The target, a bacterial hydrogenase formation chaperone of the HypC/HybG/HupF family: MCLAVPMRLIKFEGVNGIAEIDGVKRNVNLSFIENPEIGDYLIIHAGFAIQKLDEKEAMENIRLIKEMWEMQ

The starting binder, an antibody Fv: VH: QVQLVQSGAEVKKPGSSVKVSCKASGYTFSTSVISWVRQAPGQGLEYLGIIFIIRDTLNYNEKFKGRVTITADKSTSTAYMELSSLRSEDTAVYYCARPEEDEEDYSLGLYVWGQGTMVTVSS VL: DVVMTQSPLSLPVTLGQPASISCRSSQSVQNFYGTSQLYWFQQRPGQSPRRLIYKASNRDSGVPDRFSGSGSGTDFTLKISRVEAEDVGVYYCMQDFFLPITFGQGTKLEIK

The predicted pose of the binder on its target:
Amino acid sequence: MCLAVPMRLIKFEGVNGIAEIDGVKRNVNLSFIENPEIGDYLIIHAGFAIQKLDEKEAMENIRLIKEMWEMQ
Amino acid sequence: QVQLVQSGAEVKKPGSSVKVSCKASGYTFSTSVISWVRQAPGQGLEYLGIIFIIRDTLNYNEKFKGRVTITADKSTSTAYMELSSLRSEDTAVYYCARPEEDEEDYSLGLYVWGQGTMVTVSS
Amino acid sequence: DVVMTQSPLSLPVTLGQPASISCRSSQSVQNFYGTSQLYWFQQRPGQSPRRLIYKASNRDSGVPDRFSGSGSGTDFTLKISRVEAEDVGVYYCMQDFFLPITFGQGTKLEIK
Repeated sequence: MCLAVPMRLIKFEGVNGIAEIDGVKRNVNLSFIENPEIGDYLIIHAGFAIQKLDEKEAMENIRLIKEMWEMQ
Repeated sequence: QVQLVQSGAEVKKPGSSVKVSCKASGYTFSTSVISWVRQAPGQGLEYLGIIFIIRDTLNYNEKFKGRVTITADKSTSTAYMELSSLRSEDTAVYYCARPEEDEEDYSLGLYVWGQGTMVTVSS
Repeated sequence: DVVMTQSPLSLPVTLGQPASISCRSSQSVQNFYGTSQLYWFQQRPGQSPRRLIYKASNRDSGVPDRFSGSGSGTDFTLKISRVEAEDVGVYYCMQDFFLPITFGQGTKLEIK
């Protein structure tokens, strides 16, 4: 399973979205996400949001990924 | 080098199904994206569907809803497209394609194409 | 579905002369960062499609300099500065901003 950093949806209009993690913003396509909402945590691949995570799962993934970066 | 090699030509009767394979080499299949596109003789290109293999995320063209099934087998680095309830108008060349390796942004791209699989549906 | 409309559908060109193909999308395919998710493909007789241009104006590796793409939003153009014999084939525009992916009808380029 690839480690994917969840990103938070901060803006969207139709399928056109912007997601953010730790101040880094990325364009995201929301075509696969049903009823997107500001604040949703998204797994992004090839510029598409392909999965929505619940908040607890997203926070755990973010914490684990940051710990791996700090142990380098 | 990145390659997509498809299964050979098929002749089918109306009402049957066809399953076209697309074997990938030269890149990491498990995190790849494979699109399926067809082209009827003398006609343009038509999207069938896509699979994001990393999480088995799928999208199908609504035109084919219920008739197209896309799968992937990570152990053999092979994607499949199955079209059921075949009709004569399904006669076409079927392609698999994928974006460029190392794409980090919003592109499904269709950069690498398979050689195509001719499927002929006739009585 | 986003409709991609190409013009012309048939394009006879004298060898060595320029050619221009138009593609119009029924909705903007431009993201928030100003990138238009628009692509051009060439299909030579008997071959699989070959991507020429990605993101409206970026030429793929190995594509001759005589090919260029321009435009944004809904209106796009593929230009060939000097048509060569090997340019014969059908050219398609495509968008992948909206699903389903949709293609233009194709423009058949022929040497007259």

The site lay mostly on target strands and the loops joining them. In the starting complex, VL covered the target stretch from K11 to I18 and reached N27, N29 and S31. VH met target H45, A46 and Q51, along with a hydrophobic patch formed by target F32, F48 and I50. Numbering is sequential along each chain.

All structures and binding outcomes described here were computed, and none was measured. Each candidate was made from the best design so far, called the template, and compared with it.

## Candidate 1: VH F52S + L58Q

Both edits fell in CDR-H2. VH F52 rested against target F32, H45, F48 and I50, whereas VH L58 only grazed target F32. The candidate was predicted to bind worse and was set aside. It could not be placed reliably on the target. Removing an aromatic ring from the hydrophobic patch is a plausible cause, although the two edits were not separated.

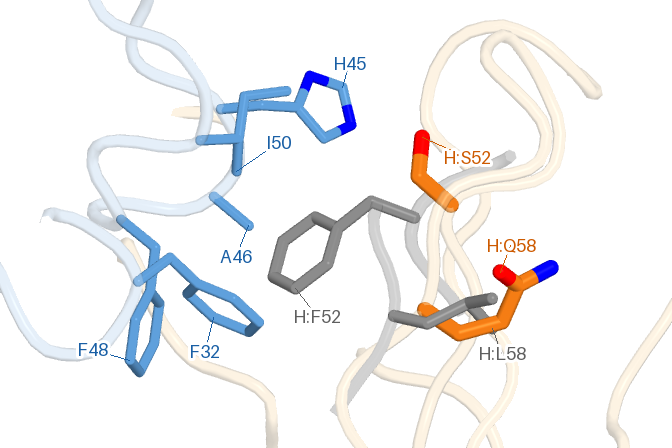
VH F52S + L58Q overlaid on the template's pose, with old side chains in gray, new ones in orange, and target F32, H45, A46, F48 and I50 in blue. These views use one predicted model apiece and draw its polar contacts as dashes; some don't hold up in repeat predictions, and the text doesn't count them.

## Candidate 2: VH E103D

This edit shortened an acidic CDR-H3 residue that had no lasting contact with the target. It was predicted to be neutral, and the template stayed. Aspartate kept the charge and likewise found no steady partner, which probably explains the tolerance. Elsewhere, VL Y33 lost contact with target I18.

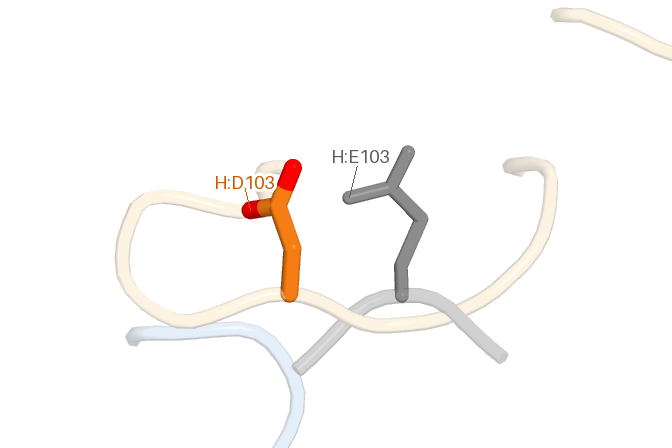
VH E103D, with no target residue near enough to show.

## Candidate 3: VL F97S + L99F

In CDR-L3, VL F97 lay against target V15 and N16 and made a backbone hydrogen bond to N29, while VL L99 touched target S31 and F32. The modelled interaction hardly changed, and neither edit was kept. VL S97 gave up the ring's packing but bonded through its backbone to target N29 and S31, and VL F99 still met target F32. The backbone at VL 97 may therefore matter more than the side chain.

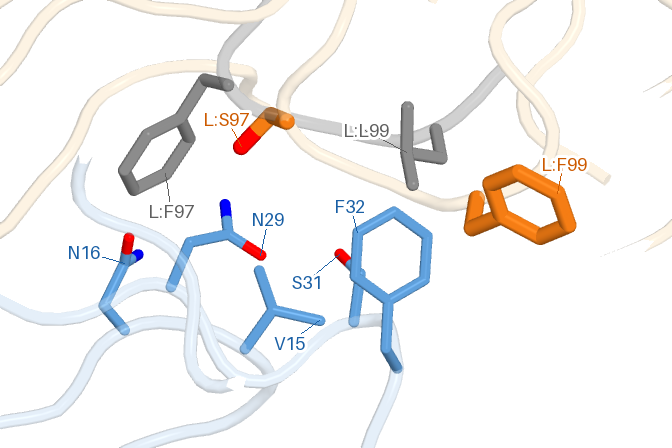
VL F97S + L99F beside target V15, N16, N29, S31 and F32.

## Candidate 4: VL F32R

VL F32, in CDR-L1, spread across target K11, F12, E13, N16, G17 and I18, with a backbone hydrogen bond to N16. Arginine here was predicted to be deleterious and was dropped. No dependable pose emerged, but a positive charge near target K11 is likely a poor substitute for a nonpolar ring.

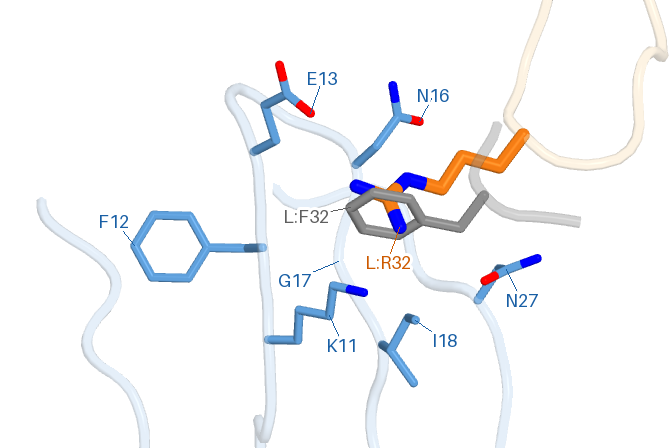
VL F32R with target K11, F12, E13, N16, G17, I18 and N27.

## Candidate 5: VL F32M + L99P

Methionine replaced the same ring on the target's K11 to I18 stretch, and proline replaced the leucine beside target S31 and F32. By the score, the candidate was level with the template, which stayed. VL M32 touched only target N16 and N27, while VL P99 kept the leucine's partners. An uncharged, flexible side chain thus seemed acceptable at VL 32 in this pairing, though the contacts do not clearly explain why the lost packing cost so little.

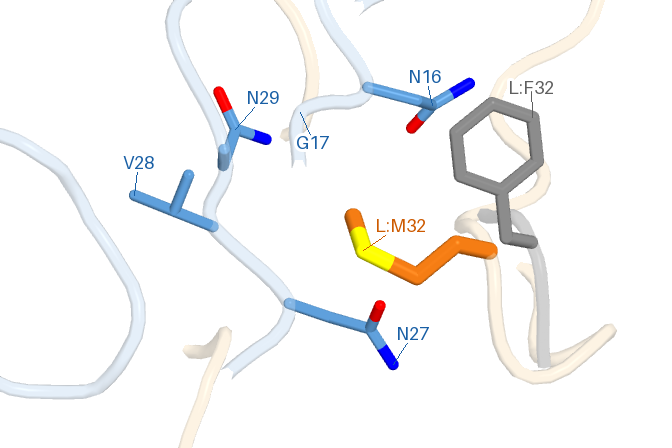
VL F32M near target N16, G17, N27, V28 and N29, with the template overlaid on the new pose.

## Candidate 6: VL N31Y

VL N31, also in CDR-L1, touched only target N27. With tyrosine there, the design was predicted to bind far better, and it became the template. VL Y31 lay against both target N27 and N29 and hydrogen-bonded to N29. Its neighbours engaged too: VL Q30 gained a backbone hydrogen bond to target N16, and VL Y33 reached target K25 and R26, although contacts with target E13 and S31 were lost. The large polar ring probably bridged the two asparagines and helped seat the whole loop.

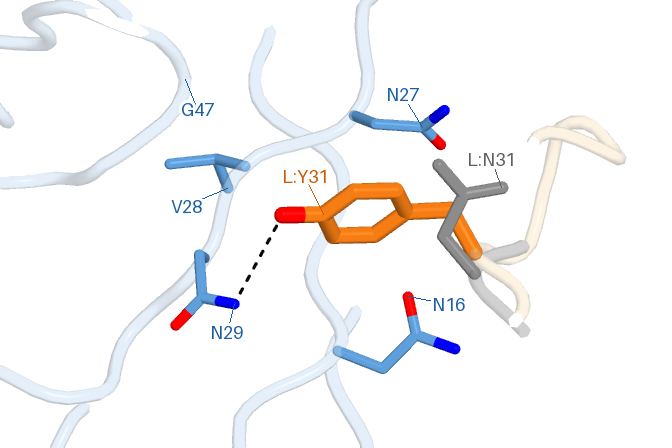
VL N31Y with target N16, N27, V28, N29 and G47.

## Candidate 7: VL Q30E + Y31N

The backbone of VL Q30 bonded to target N16, and VL Y31 spanned target N27 and N29. The modelled interaction got much weaker, so the template was retained. VL E30 only brushed target N16, VL N31 reached only N27, and VL Y33 lost its contact with target K25 and its backbone bond to N27. Undoing the previous edit could account for the drop, leaving the glutamate's effect unknown.

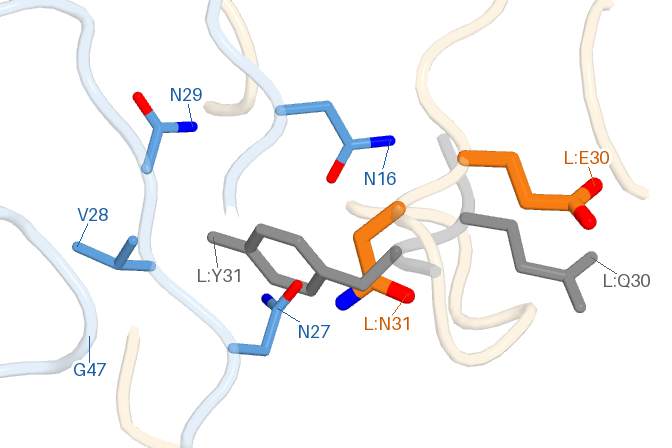
VL Q30E + Y31N with target N16, N27, V28, N29 and G47.

## Candidate 8: VH T31Y + L58F

VH T31, in CDR-H1, made a backbone hydrogen bond to target H45, and VH L58 sat at the fringe of target F32. This pair was markedly inferior by the score and was discarded. Its placement on the target was uncertain. Either new ring might have crowded its surroundings or shifted a loop, but there were no reliable contacts to show this.

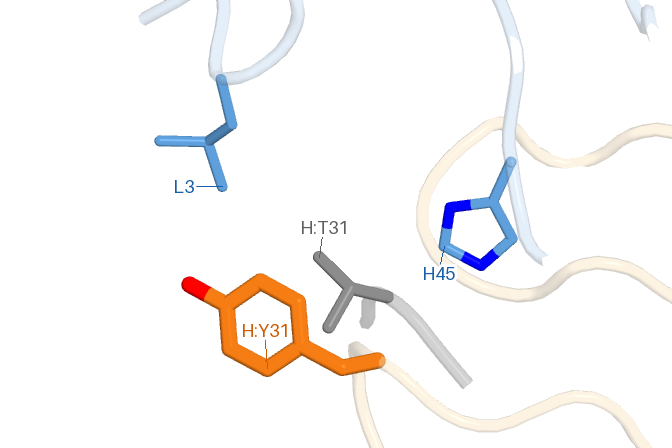
VH T31Y near target L3 and H45.

## Candidate 9: VL Q30T + F32K

Both original residues bonded through their backbones to target N16, and VL F32 also covered target K11, F12 and N16 to I18. Predicted binding was far worse, and the edits were dropped. VL T30 held no steady contact, VL K32 put its positive charge near target K11, and VL Y31 lost its hold on target N29. Repulsion that displaced CDR-L1 would fit the arginine result, though Q30T may have contributed.

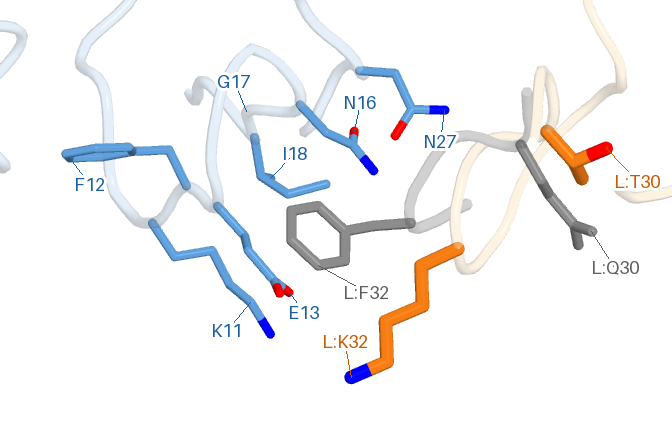
VL Q30T + F32K with target K11, F12, E13, N16, G17, I18 and N27.

## Candidate 10: VL F32P

Proline alone now replaced the phenylalanine that covered the target's K11 to I18 stretch and bonded to N16. The edit was predicted to be strongly deleterious and was not kept. The complex had no trustworthy pose. Proline offers little reach, lacks a backbone NH and restricts loop shape, any of which could have unsettled CDR-L1.

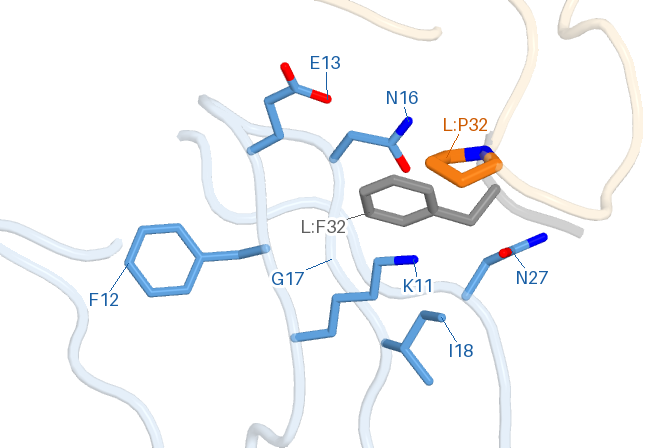
VL F32P overlaid on the template's pose, near target K11 to E13, N16 to I18 and N27.

## Candidate 11: VL F32W

Tryptophan took the place of the same phenylalanine against target K11, F12 and N16 to I18. The design was predicted to bind about as well as the template, which stayed. VL W32 kept all these partners except F12, retained the backbone bond and added a hydrogen bond to the backbone of target N16. The larger ring apparently did much the same job.

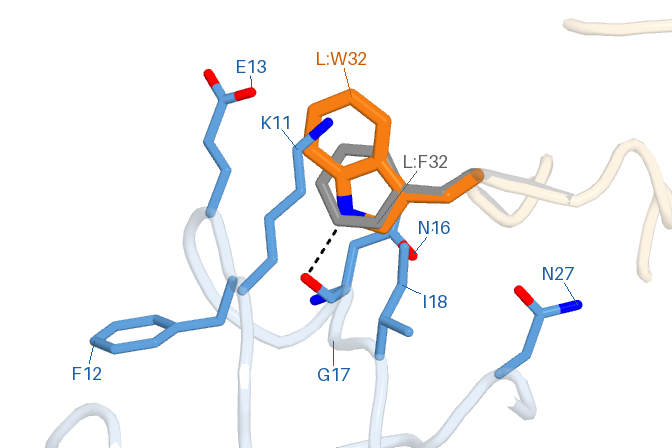
VL F32W near target K11 to E13, N16 to I18 and N27.

## Candidate 12: VH F52L + VL L99R

These positions shared the hydrophobic patch: VH F52 touched target F32, H45, F48 and I50, and VL L99 touched target F32 and F48. The modelled interaction became far weaker, and the pair was discarded. No binding geometry could be assigned with confidence. Loss of the ring, a charge introduced among nonpolar side chains, or both could be responsible.

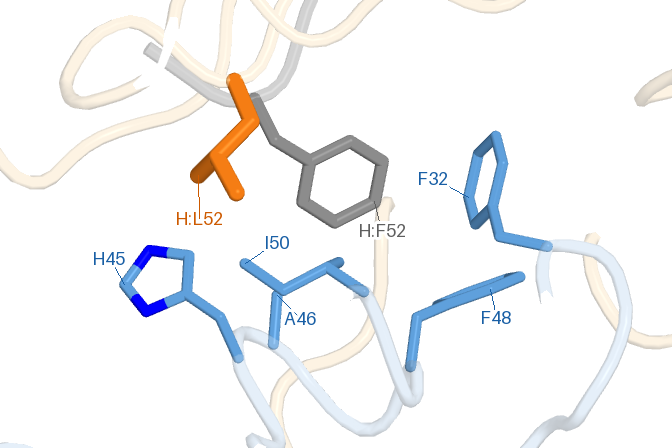
VH F52L overlaid on the template's pose, with target F32, H45, A46, F48 and I50.

## Candidate 13: VH Y106I

VH Y106, in CDR-H3, hydrogen-bonded to target R26 and lay against R26, A46 and G47. The edit was predicted to be neutral and was not carried forward. VH I106 instead met target N27, V28 and G47, so new packing may have offset the lost bond.

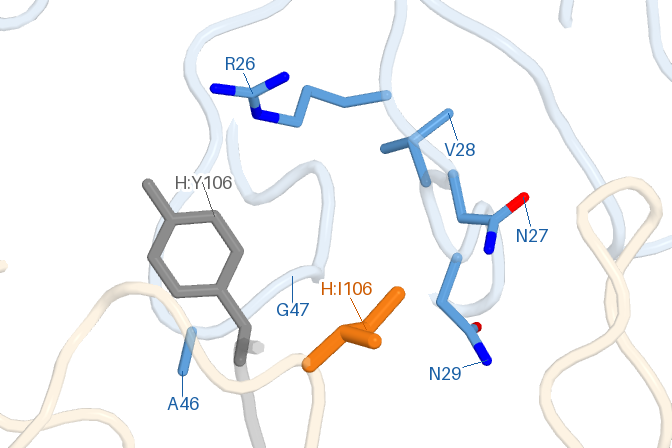
VH Y106I with target R26 to N29, A46 and G47.

## Candidate 14: VH L58I

This edit swapped a leucine that scarcely reached target F32 for its isomer. Predicted binding was essentially unchanged, as was the template. VH I58 remained just as peripheral, which likely left such a conservative change little to affect.

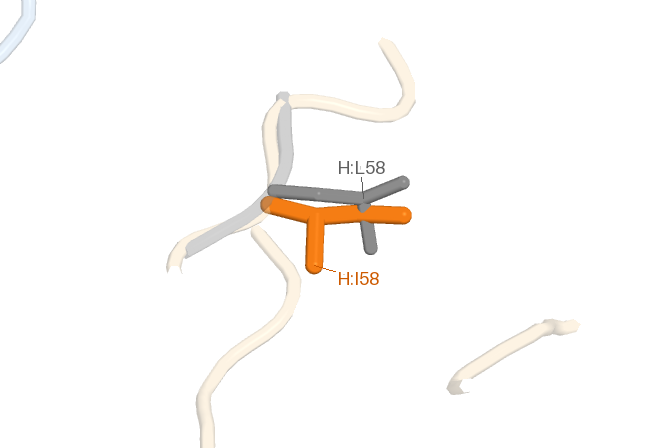
VH L58I, with no target residue close enough to draw.

## Candidate 15: VL F98M

VL F98, in CDR-L3, contacted only target V15. Methionine was about equal by the score and was not adopted. It made the same contact, suggesting that this valine does not need an aromatic partner.

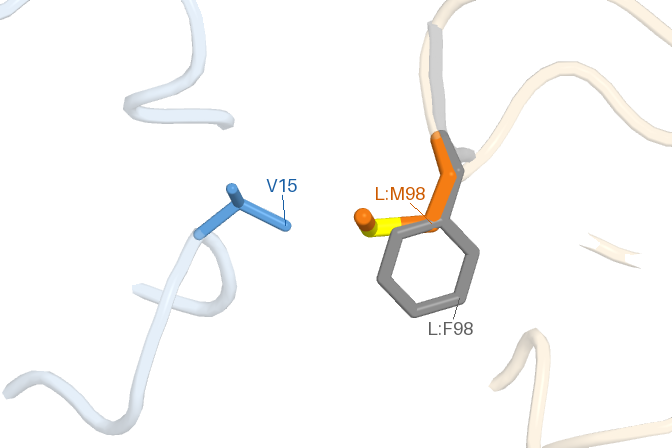
VL F98M beside target V15.

## Candidate 16: VH R55L + Y106M

VH R55, in CDR-H2, leaned on target I50 and hydrogen-bonded to Q51, while VH Y106 engaged target R26, A46 and G47. Together the edits were predicted to be beneficial, and this candidate became the template. VH L55 packed against target I50 and Q51, and VH M106 against target N27, V28 and G47. Both old hydrogen bonds were gone, so nonpolar packing may suit these surfaces better. Isoleucine at VH 106 had reached the same partners without a gain, which hints at a role for R55L, but neither edit was tested alone.

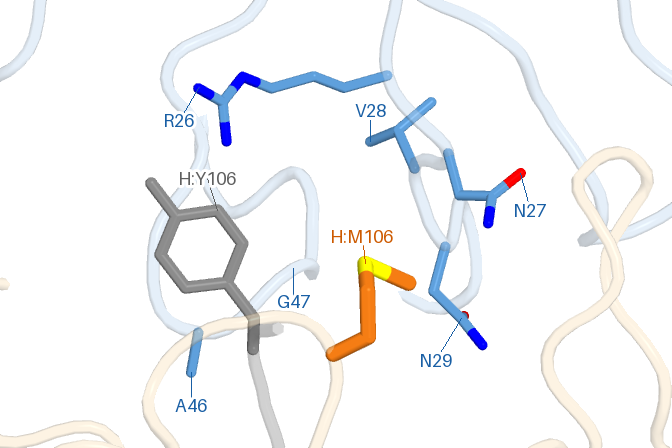
VH Y106M with target R26 to N29, A46 and G47.

## Candidate 17: VH I54N + VL Y31H

VH I54, in CDR-H2, rested on target H45, and VL Y31 covered target N27 and N29, bonding to the latter. The candidate was predicted to bind much worse and was set aside. VH N54 had no stable partner, VL H31 touched only target N27, and VL Y33 lost target R26. Histidine, like asparagine, seemed too short to engage target N29, although the lost isoleucine packing may also have mattered.

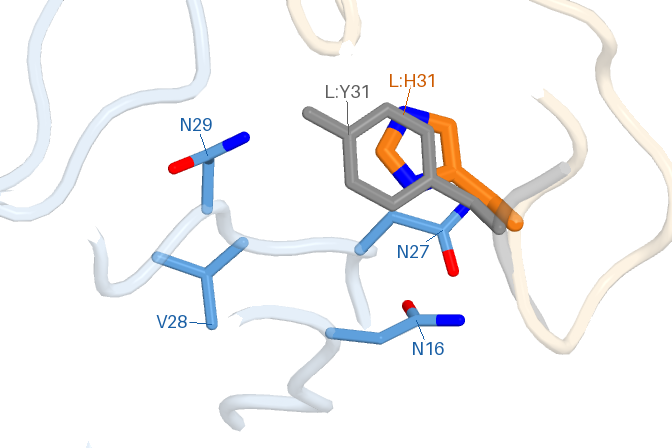
VL Y31H with target N16, N27, V28 and N29.

## Candidate 18: VL F98M

The phenylalanine on target V15 was again replaced, this time in the updated template. The modelled interaction was about as strong as before, and the edit was left out. VL M98 preserved the contact, again suggesting that either nonpolar side chain can serve.

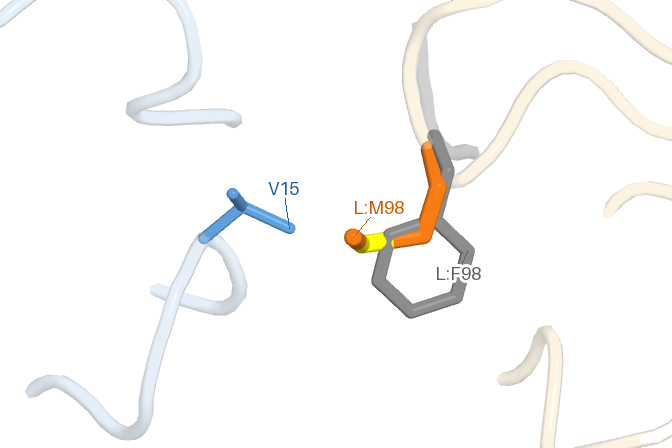
VL F98M next to target V15.

## What the predictions favor

Candidate 16 was the best design overall, carrying VL N31Y and VH R55L + Y106M. It was predicted to bind far better than the start, with moderate confidence in its modelled interface.

Its sequence: VH: QVQLVQSGAEVKKPGSSVKVSCKASGYTFSTSVISWVRQAPGQGLEYLGIIFIILDTLNYNEKFKGRVTITADKSTSTAYMELSSLRSEDTAVYYCARPEEDEEDMSLGLYVWGQGTMVTVSS VL: DVVMTQSPLSLPVTLGQPASISCRSSQSVQYFYGTSQLYWFQQRPGQSPRRLIYKASNRDSGVPDRFSGSGSGTDFTLKISRVEAEDVGVYYCMQDFFLPITFGQGTKLEIK

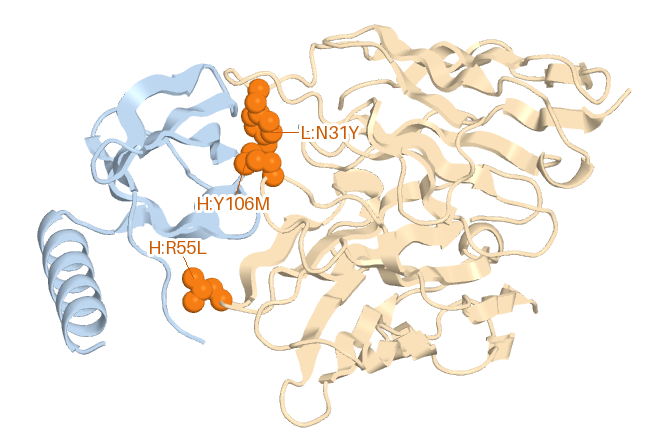
The final complex, with the target in pale blue, the binder in pale orange and the side chains that differ from the start as orange spheres.

On VL, the predictions favor tyrosine at position 31, where it can span target N27 and N29 and hydrogen-bond to N29. This was the only gain traced to a single edit. At VL 32 they favor a sizeable uncharged side chain: phenylalanine and tryptophan were comparable, as was methionine in one pairing. Proline there is best avoided, along with lysine or arginine, whose charge would lie near target K11.

On VH, the predictions favor keeping F52 over target F32, F48 and I50, and keeping T31 and I54 beside target H45, although the evidence for each came from paired edits. They also favor nonpolar side chains at VH 55 and 106 in combination, with leucine against target I50 and Q51 and methionine against target N27, V28 and G47. VH 58, VH 103 and VL 98 accepted conservative changes without benefit. VL 99 accepted other nonpolar residues in paired edits, while arginine there, next to the hydrophobic patch, remains suspect.